# Reading a minibinder's interface with a MarR-family regulator

The starting design is an 83-residue helical minibinder, and its target is a MarR-family DNA-binding transcriptional regulator from Paracoccus, possibly just one domain of it.

Target sequence: MQRHDMTRAADSRLEKEQQLRRDLRSVLRKVLRLDATVARRLGIHGTDLASLELLETADEPVTPTMLSDYLGISTGSATAAIDRLERAGFVRRVPNSHDRRGIIIEPVEGQQERLLSAYHQLRSRYAELIEGISDDELDVINRFLKGIERIELS

Starting design: SYRFLLKVNREQLERVLKLAVSFIKKPKKRRKYERLARRILEDPKNEEKAAMVYFLIEDLVAKGAMSAEDGRRVIELGKELAQ

The two are predicted to dock like this:
Amino acid sequence: MQRHDMTRAADSRLEKEQQLRRDLRSVLRKVLRLDATVARRLGIHGTDLASLELLETADEPVTPTMLSDYLGISTGSATAAIDRLERAGFVRRVPNSHDRRGIIIEPVEGQQERLLSAYHQLRSRYAELIEGISDDELDVINRFLKGIERIELS
Amino acid sequence: SYRFLLKVNREQLERVLKLAVSFIKKPKKRRKYERLARRILEDPKNEEKAAMVYFLIEDLVAKGAMSAEDGRRVIELGKELAQ
């Protein structure tokens, strides 16, 4: 009887671990798809959000070379990202006053409001989920997610 | 969550934003966010002001424009005003 109960508990633990592994992959795909959906409505790619973050936080004028270095991509890919962002109305190219043959990339006034407006509904849905989770439960969840972040494959 | 900000009026929401922006130390960045805050509050078509204010505060903390401690102070003011 006690051995049967121990075996039943072990099966339940295995099922919970298997559920977690399946859900982790499924959730990752879902989150990426949700972000891509919102970005697509803005006329940009999800990866273009990193470009906008650099433009917001940089203390210096941002050049296309700085974008390519920051994103870890080719200059051609950075040019394509700048084209998408300019076409969507998030940035503009302006002459570089310190390099007459160069350009700088400036954010258009209001780009941050557009991002907040476009993502607020998704962020609100996440906030609703978090509202029902205790501080102790949040600590456990955050610890697990941090553990995933630190996984390295040699 | 931002639900407590749904309980405050526009004047109170403006006080929350003014406090948040006041913690931004770099003058050019502070002026930029002052303009953003004004656009959020003054847009009569914006029905999501509370959510946008809350997520702006989150973004300012996440990007290092204000400290987590200062962000908590801003949120605390909003909660006090909502009571």
């Amino acid at each position: 009887m006690q051995r049967h109960d121990m075996t039943r508990a072990a099966d339940s633990r295995l099922e919970k671990e298997q559920q977690l592994r399946r859900d982790l992959r499924s959730v990752l795909r879902k989150v990426l798809r949700l972000d891509a959906t919102v970005a697509r409505r803005l006329g940009i790619h999800g990866t273009d959000l990193a470009s906008l973050e650099l433009l917001e936080t940089a203390d210096e004028p941002v050049t296309p070379t700085m974008l390519s270095d920051y994103l870890g991509i080719s200059t051609g890919s950075a040019t394509a990202a700048i084209d998408r962002l300019e076409r969507a109305g998030f940035v503009r190219r302006v002459p570089n006053s310190h390099d007459r043959r160069g350009i700088i990339i400036e954010p258009v006034e209001g780009q941050q409001e557009r991002l907040l407006s476009a993502y607020h509904q998704l962020r609100s849905r996440y906030a609703e989920l978090i509202e029902g989770i205790s501080d102790d439960e949040l600590d456990v969840i955050n610890r697990f997610l941090k553990g995933i972040e630190r996984i390295e494959l040699s | 969550s931002y639900r407590f900000l749904l309980k405050v009026n526009r004047e109170q929401l403006e006080r929350v934003l003014k406090l948040a922006v006041s913690f931004i130390k770099k003058p050019k960045k502070r002026r930029k966010y002052e303009r953003l805050a004004r656009r959020i509050l003054e847009d009569p078509k914006n029905e999501e002001k509370a959510a946008m204010v809350y997520f702006l505060i989150e973004d300012l903390v996440a990007k290092g424009a204000m400290s987590a401690e200062d962000g908590r102070r801003v949120i605390e003011l909003g909660k006090e005003l909502a009571q």

All structures and effects on binding described here come from a computer model, and none is measured.

The binder rests mainly on its third and fourth helices. From helix 3, Tyr33, Arg35, Leu36 and Arg39 face the target's Glu56, Glu109, Gln112 and Glu113. Helix 4 follows a target helix from Leu116 to Ser124, forms salt bridges with the target's Arg123, and lays Lys63 against the target's Glu56 and Thr57. The binder's first three residues reach the target's Ser124 and Glu131.

Each trial makes one swap in the binder and is compared with the running best, initially the starting design.

## Trial 1

Q: What does M52E do in helix 4?

A: Predicted binding is greatly reduced. Met52 packs against the target's Leu116 and Ser117, whereas with glutamate the model cannot place the binder reliably. Burying a charge against a leucine is probably too costly. The starting design stays.

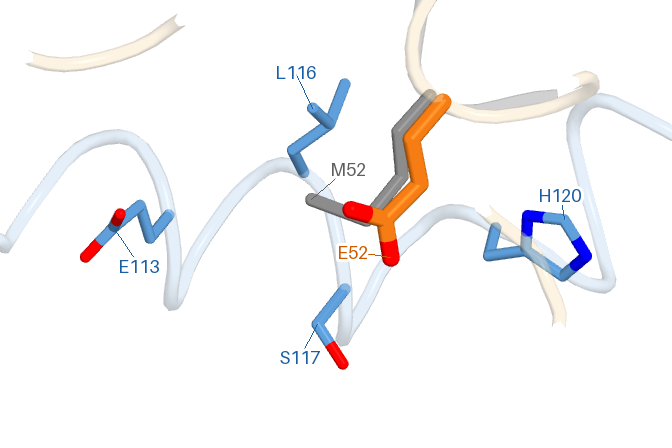
M52E near the target's Glu113, Leu116, Ser117 and His120, with the old side chain gray, the new one orange and target residues blue. In every panel, a dashed line is a polar contact in that particular model; a bond that most other predictions lack is treated as absent in the text.

## Trial 2

Q: How does K63Y fare farther along helix 4?

A: The design is predicted to bind more tightly. Tyrosine keeps lysine's contacts with the target's Glu56 and Thr57, and adds packing and a hydrogen bond with Gln112. The ring seems to span both parts of the site, outweighing a lost backbone hydrogen bond between binder Phe55 and target Arg123. K63Y enters the running best.

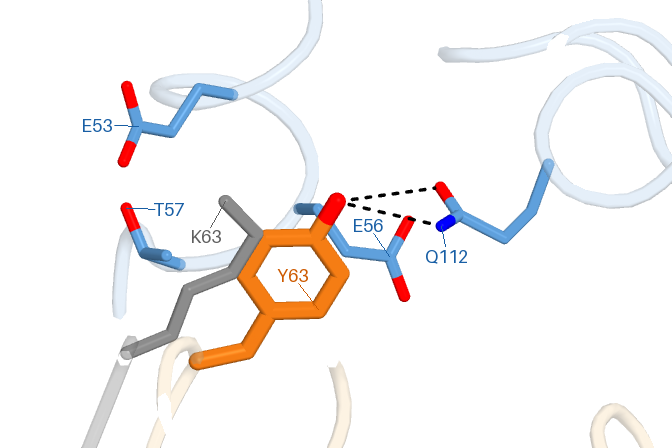
K63Y with the target's Glu53, Glu56, Thr57 and Gln112.

## Trial 3

Q: What follows from V8L, in a binder loop?

A: Predicted binding is essentially unchanged. Neither valine nor leucine keeps any contact with the target, so the extra carbon presumably has nothing to act on. Val8 stays.

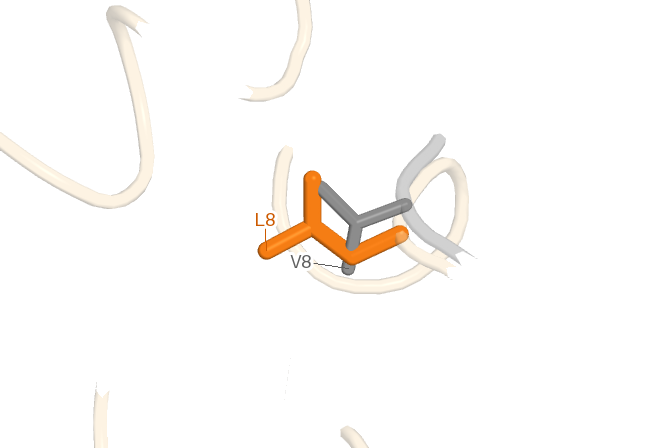
V8L, with no target residue close enough to draw.

## Trial 4

Q: And K29L, in helix 3?

A: This variant is expected to be a weaker binder. Both side chains only graze the target's Glu56, and binder Phe55 even regains its hydrogen bond, so the contacts do not explain the drop. A positive charge may be useful near this acidic residue. Lys29 is kept.

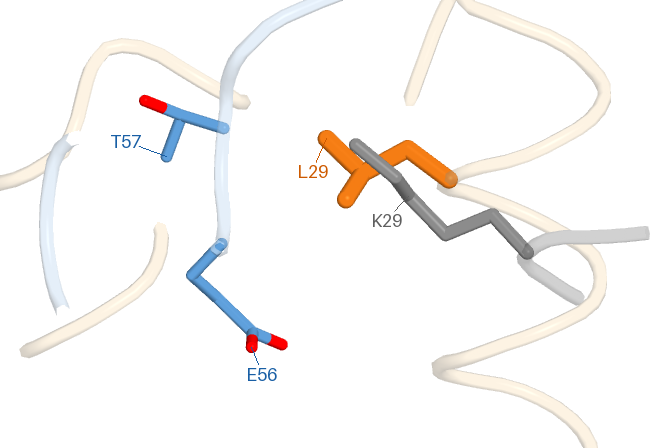
K29L beside the target's Glu56 and Thr57.

## Trial 5

Q: What happens when R35A shortens a helix 3 side chain?

A: By the score, the two designs are about level. Arg35 forms a salt bridge with Glu109 in a target loop, which alanine cannot reach, while the binder's Phe55 hydrogen bond returns. The bridge may be worth little, as is common where water competes for the charges. Arg35 stays.

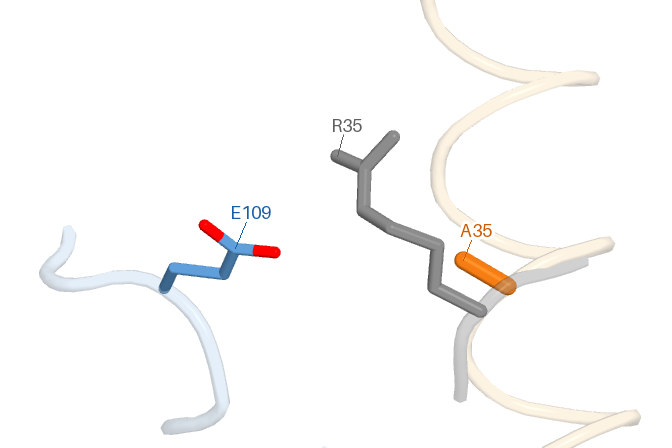
R35A opposite the target's Glu109.

## Trial 6

Q: How does R35N compare?

A: Predicted binding again holds steady. Neutral asparagine replaces the salt bridge with a glancing touch on the target's Glu109, and binder Phe55 recovers its hydrogen bond here too. The swap is not adopted.

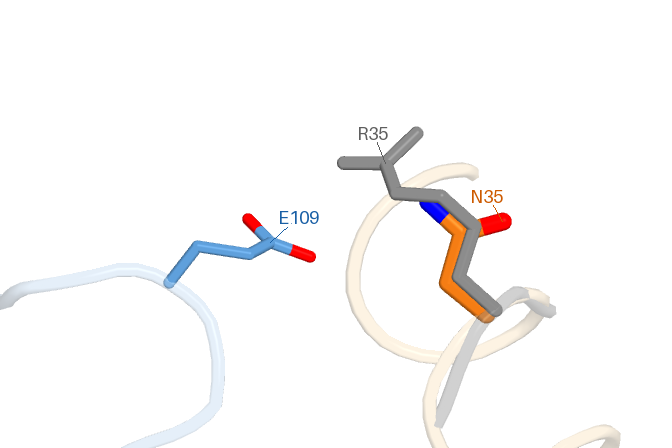
R35N and the target's Glu109.

## Trial 7

Q: What about the longer amide of R35Q?

A: It is about as likely to bind as the running best, by the model. Glutamine only brushes the target's Glu109, and this time the binder's Phe55 hydrogen bond does not return. The bridge therefore looks dispensable even without that compensation. The running best stands.

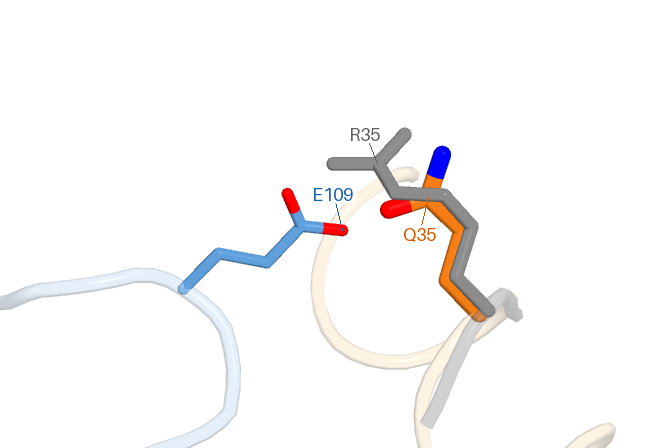
R35Q near the target's Glu109.

## Trial 8

Q: What does L56Y bring to helix 4?

A: Expected binding strength is much the same. Binder Leu56 packs on the target's Leu116, which tyrosine hardly meets, while binder Glu48 gains a hydrogen bond to target His120. These changes may offset each other, and a larger ring evidently need not pack better. Leu56 remains.

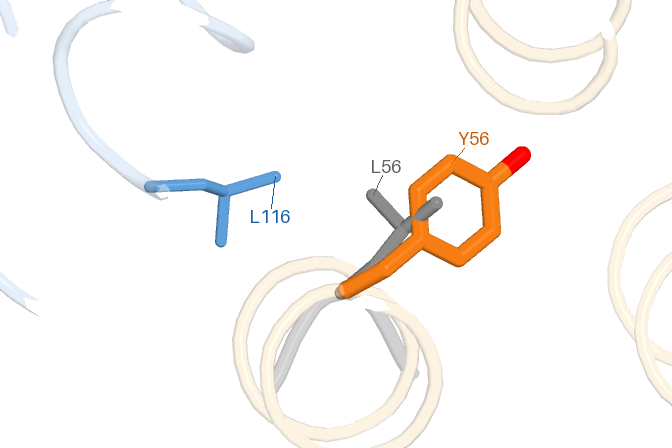
L56Y next to the target's Leu116.

## Trial 9

Q: Back in helix 3, what is the effect of R35K?

A: The model sees no real change in binding. Lysine preserves the salt bridge to the target's Glu109, although binder Arg39 loses its own bridge to that residue. With charged and neutral replacements faring alike, position 35 appears permissive. Arginine is retained.

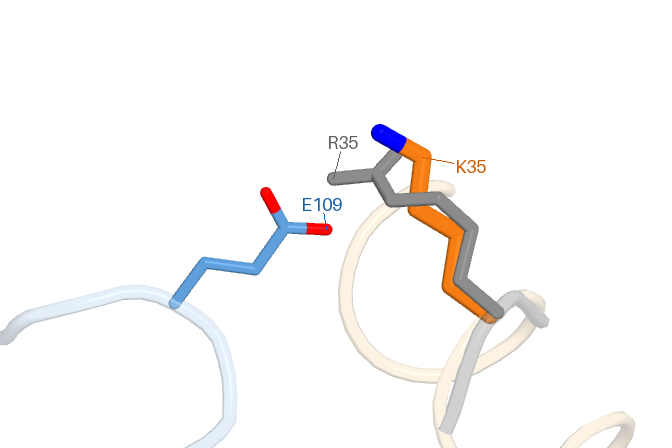
R35K facing the target's Glu109.

## Trial 10

Q: Where does L36V, one residue along, leave the design?

A: Predicted binding is improved. Valine packs on the target's Gln112 and Glu113 just as leucine does, and binder Arg39 picks up packing on Glu109. The shorter side chain may let helix 3 settle more comfortably, though the contacts say little about why. L36V joins K63Y in the running best.

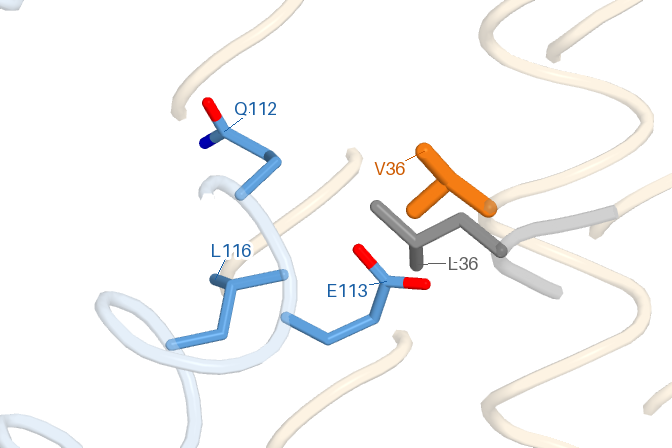
L36V with the target's Gln112, Glu113 and Leu116.

## Trial 11

Q: How does the design respond to R3K in helix 1?

A: It is predicted to bind about as tightly. Lysine fails to hold arginine's salt bridge with the target's Glu131, and binder Tyr33 loses its packing on target Gln112. This bridge at the end of the interface seems to contribute little. Arg3 stays.

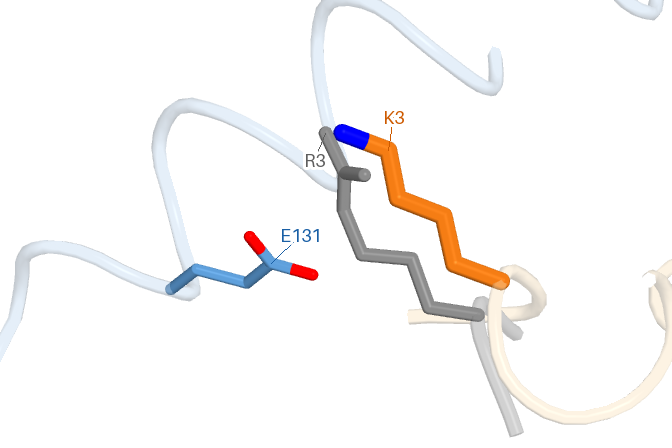
R3K near the target's Glu131.

## Trial 12

Q: What comes of V36A in helix 3?

A: The variant is less likely to bind, by the model. Valine rests on the target's Gln112 and Glu113, but alanine scarcely reaches Glu113, and new packing there by binder Ile40 does not make up the difference. Since valine outperforms both leucine and alanine, the space probably suits an intermediate size. Val36 is kept.

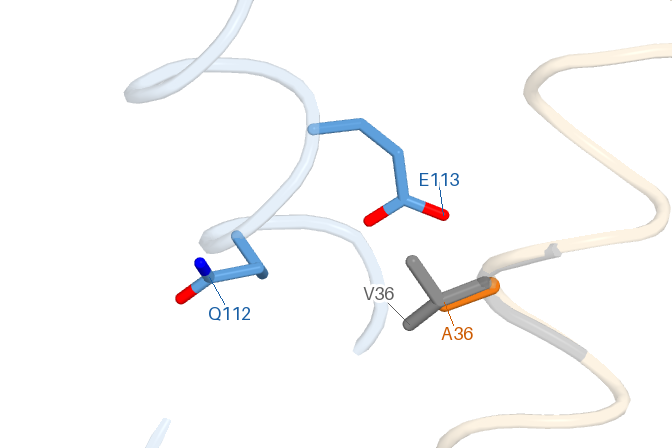
V36A opposite the target's Gln112 and Glu113.

## Trial 13

Q: What if Y63K restores the original residue, now alongside Val36?

A: The result is inferior by the score. Like tyrosine, lysine here packs on the target's Glu56 and Thr57 and hydrogen-bonds to Gln112, so that bond alone cannot explain tyrosine's advantage. Nearby, binder Lys29 loses a hydrogen bond to the Glu56 backbone, and binder Tyr33 shifts its packing from Gln112 to Glu56. The rigid ring may help organize this cluster, and Tyr63 remains.

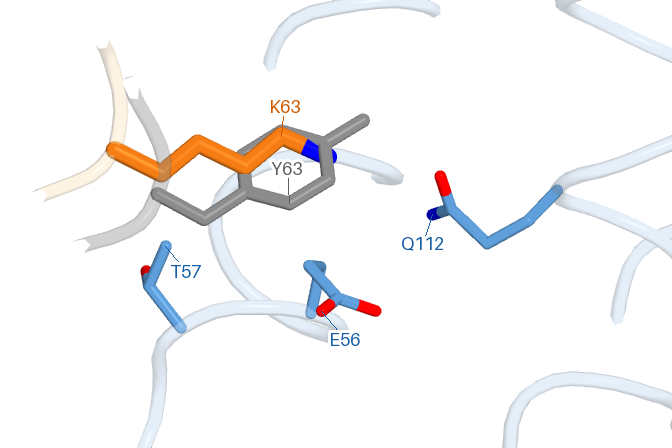
Y63K with the target's Glu56, Thr57 and Gln112.

## Trial 14

Q: How does R39W play out in helix 3?

A: The model expects a stronger binder. Arginine packs on and forms salt bridges with the target's Glu109 and Glu113, while tryptophan gives up both bridges and lies across Glu113 and Ser117. Binder Tyr2 and Met52 gain packing on target Ala127 and His120 respectively, as binder Met52 and Leu56 ease off target Leu116.

A broad ring against the helix is apparently worth more than the charge pairs, even on this acidic surface. R39W is carried forward with K63Y and L36V.

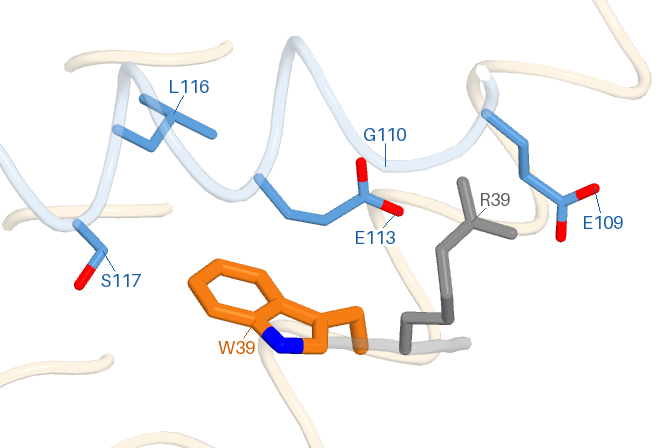
R39W among the target's Glu109, Gly110, Glu113, Leu116 and Ser117.

## Trial 15

Q: What does Y33K do in the same helix?

A: Predicted binding is reduced. Tyr33 hydrogen-bonds to the target's Glu56 and packs on Gln112, whereas lysine makes a salt bridge with the first and a hydrogen bond with the second. Binder Trp39 gains packing on target Leu116, but binder Tyr63 loses its hold on Gln112 and binder Lys29 its bond to the Glu56 backbone. The ring likely supports its neighbours in a way the new charge cannot. Tyr33 stays.

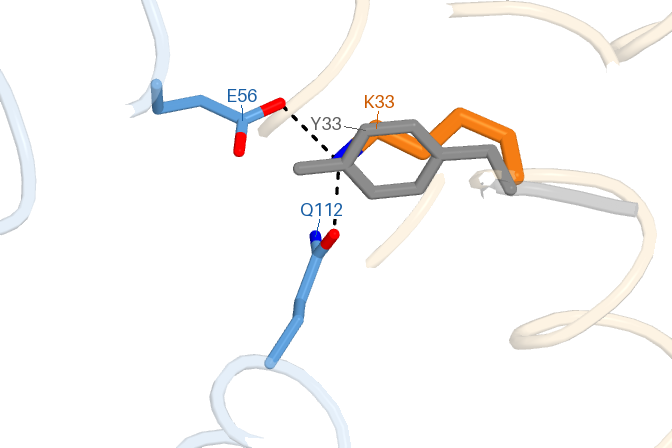
Y33K with the target's Glu56 and Gln112.

## Trial 16

Q: What is the outcome of E48D in helix 4?

A: Predicted binding is about unchanged. Aspartate, though one carbon shorter, both hydrogen-bonds to and packs on the target's His120, as glutamate does. Either acid seems to serve, and Glu48 is retained.

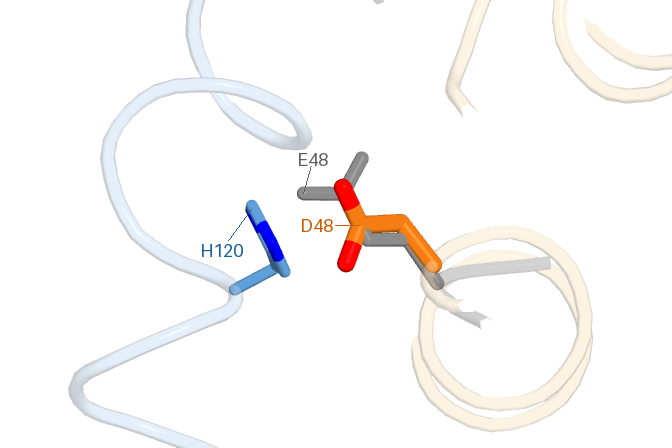
E48D beside the target's His120.

## Trial 17

Q: And L56I, which moves a side-chain branch in helix 4?

A: The design is predicted to bind more weakly. Binder Leu56 now only skims the target's Leu116, while isoleucine packs against it, as does binder Trp39. However, binder Tyr63 loses both its packing and its hydrogen bond with target Gln112, and binder Tyr33 adds packing on target Glu56. Branching close to the backbone may nudge helix 4 out of position, a cost not seen with tyrosine. Leu56 is kept.

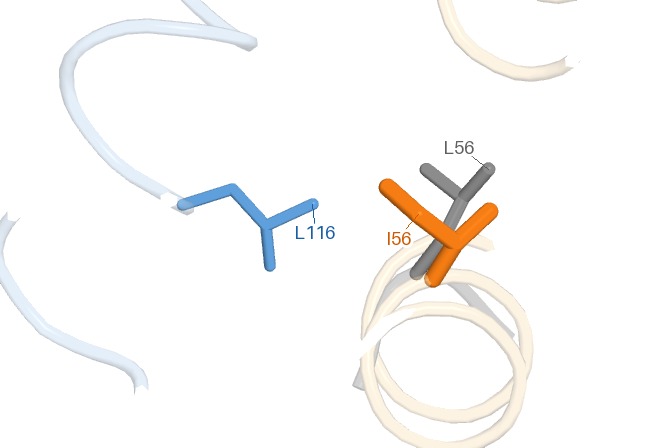
L56I next to the target's Leu116.

## Trial 18

Q: How does D59L fare in helix 4?

A: It is far inferior by the score. Binder Asp59 forms a salt bridge with the target's Arg123, whereas leucine merely grazes Gln112. Binder Phe55 loses its backbone hydrogen bond to Arg123, and binder Tyr63 parts from Gln112, although binder Tyr33 gains a hydrogen bond there and packing on target Glu56. This charge pair probably anchors helix 4, so Asp59 stays.

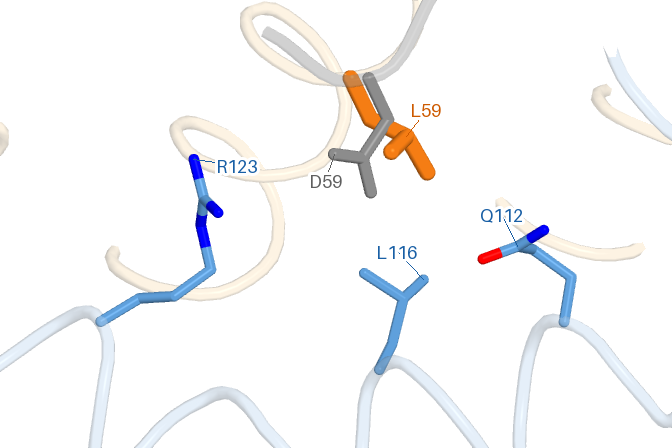
D59L with the target's Gln112, Leu116 and Arg123.

## What this target wants from a binder

The best design overall carries L36V, R39W and K63Y. It is predicted to bind much more tightly than the starting design, and the model is confident of its interface.

Final design: SYRFLLKVNREQLERVLKLAVSFIKKPKKRRKYERVARWILEDPKNEEKAAMVYFLIEDLVAYGAMSAEDGRRVIELGKELAQ

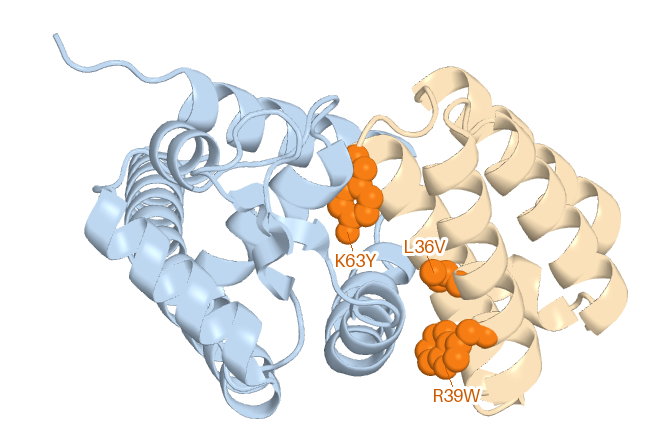
The whole final complex, with the target pale blue, the binder pale orange and the side chains that differ from the start as orange spheres.

On binder helix 4, the predictions favor hydrophobic Met52 against the target's Ser117 and His120, and acidic Asp59 paired with the target's Arg123. Charging the first or making the second hydrophobic brings the largest predicted losses. Binder Phe55 and Glu58 also engage Arg123, though neither is varied.

The predictions also favor aromatic rings on the polar parts of the site. Binder Tyr33 and Tyr63 both link the target's Glu56 and Gln112, and binder Trp39 covers its Glu113 and Ser117. Binder position 36 does best with compact valine, and position 29 prefers lysine to leucine. Positions 3, 8, 35 and 48 tolerate the swaps tried.

By the model, the things to avoid are lysine in place of either interface tyrosine at 33 or 63, alanine at 36 and isoleucine at 56. Salt bridges are best judged one at a time: those to the target's Glu109, Glu113 and Glu131 look expendable, while the one from binder Asp59 to Arg123 looks well worth protecting.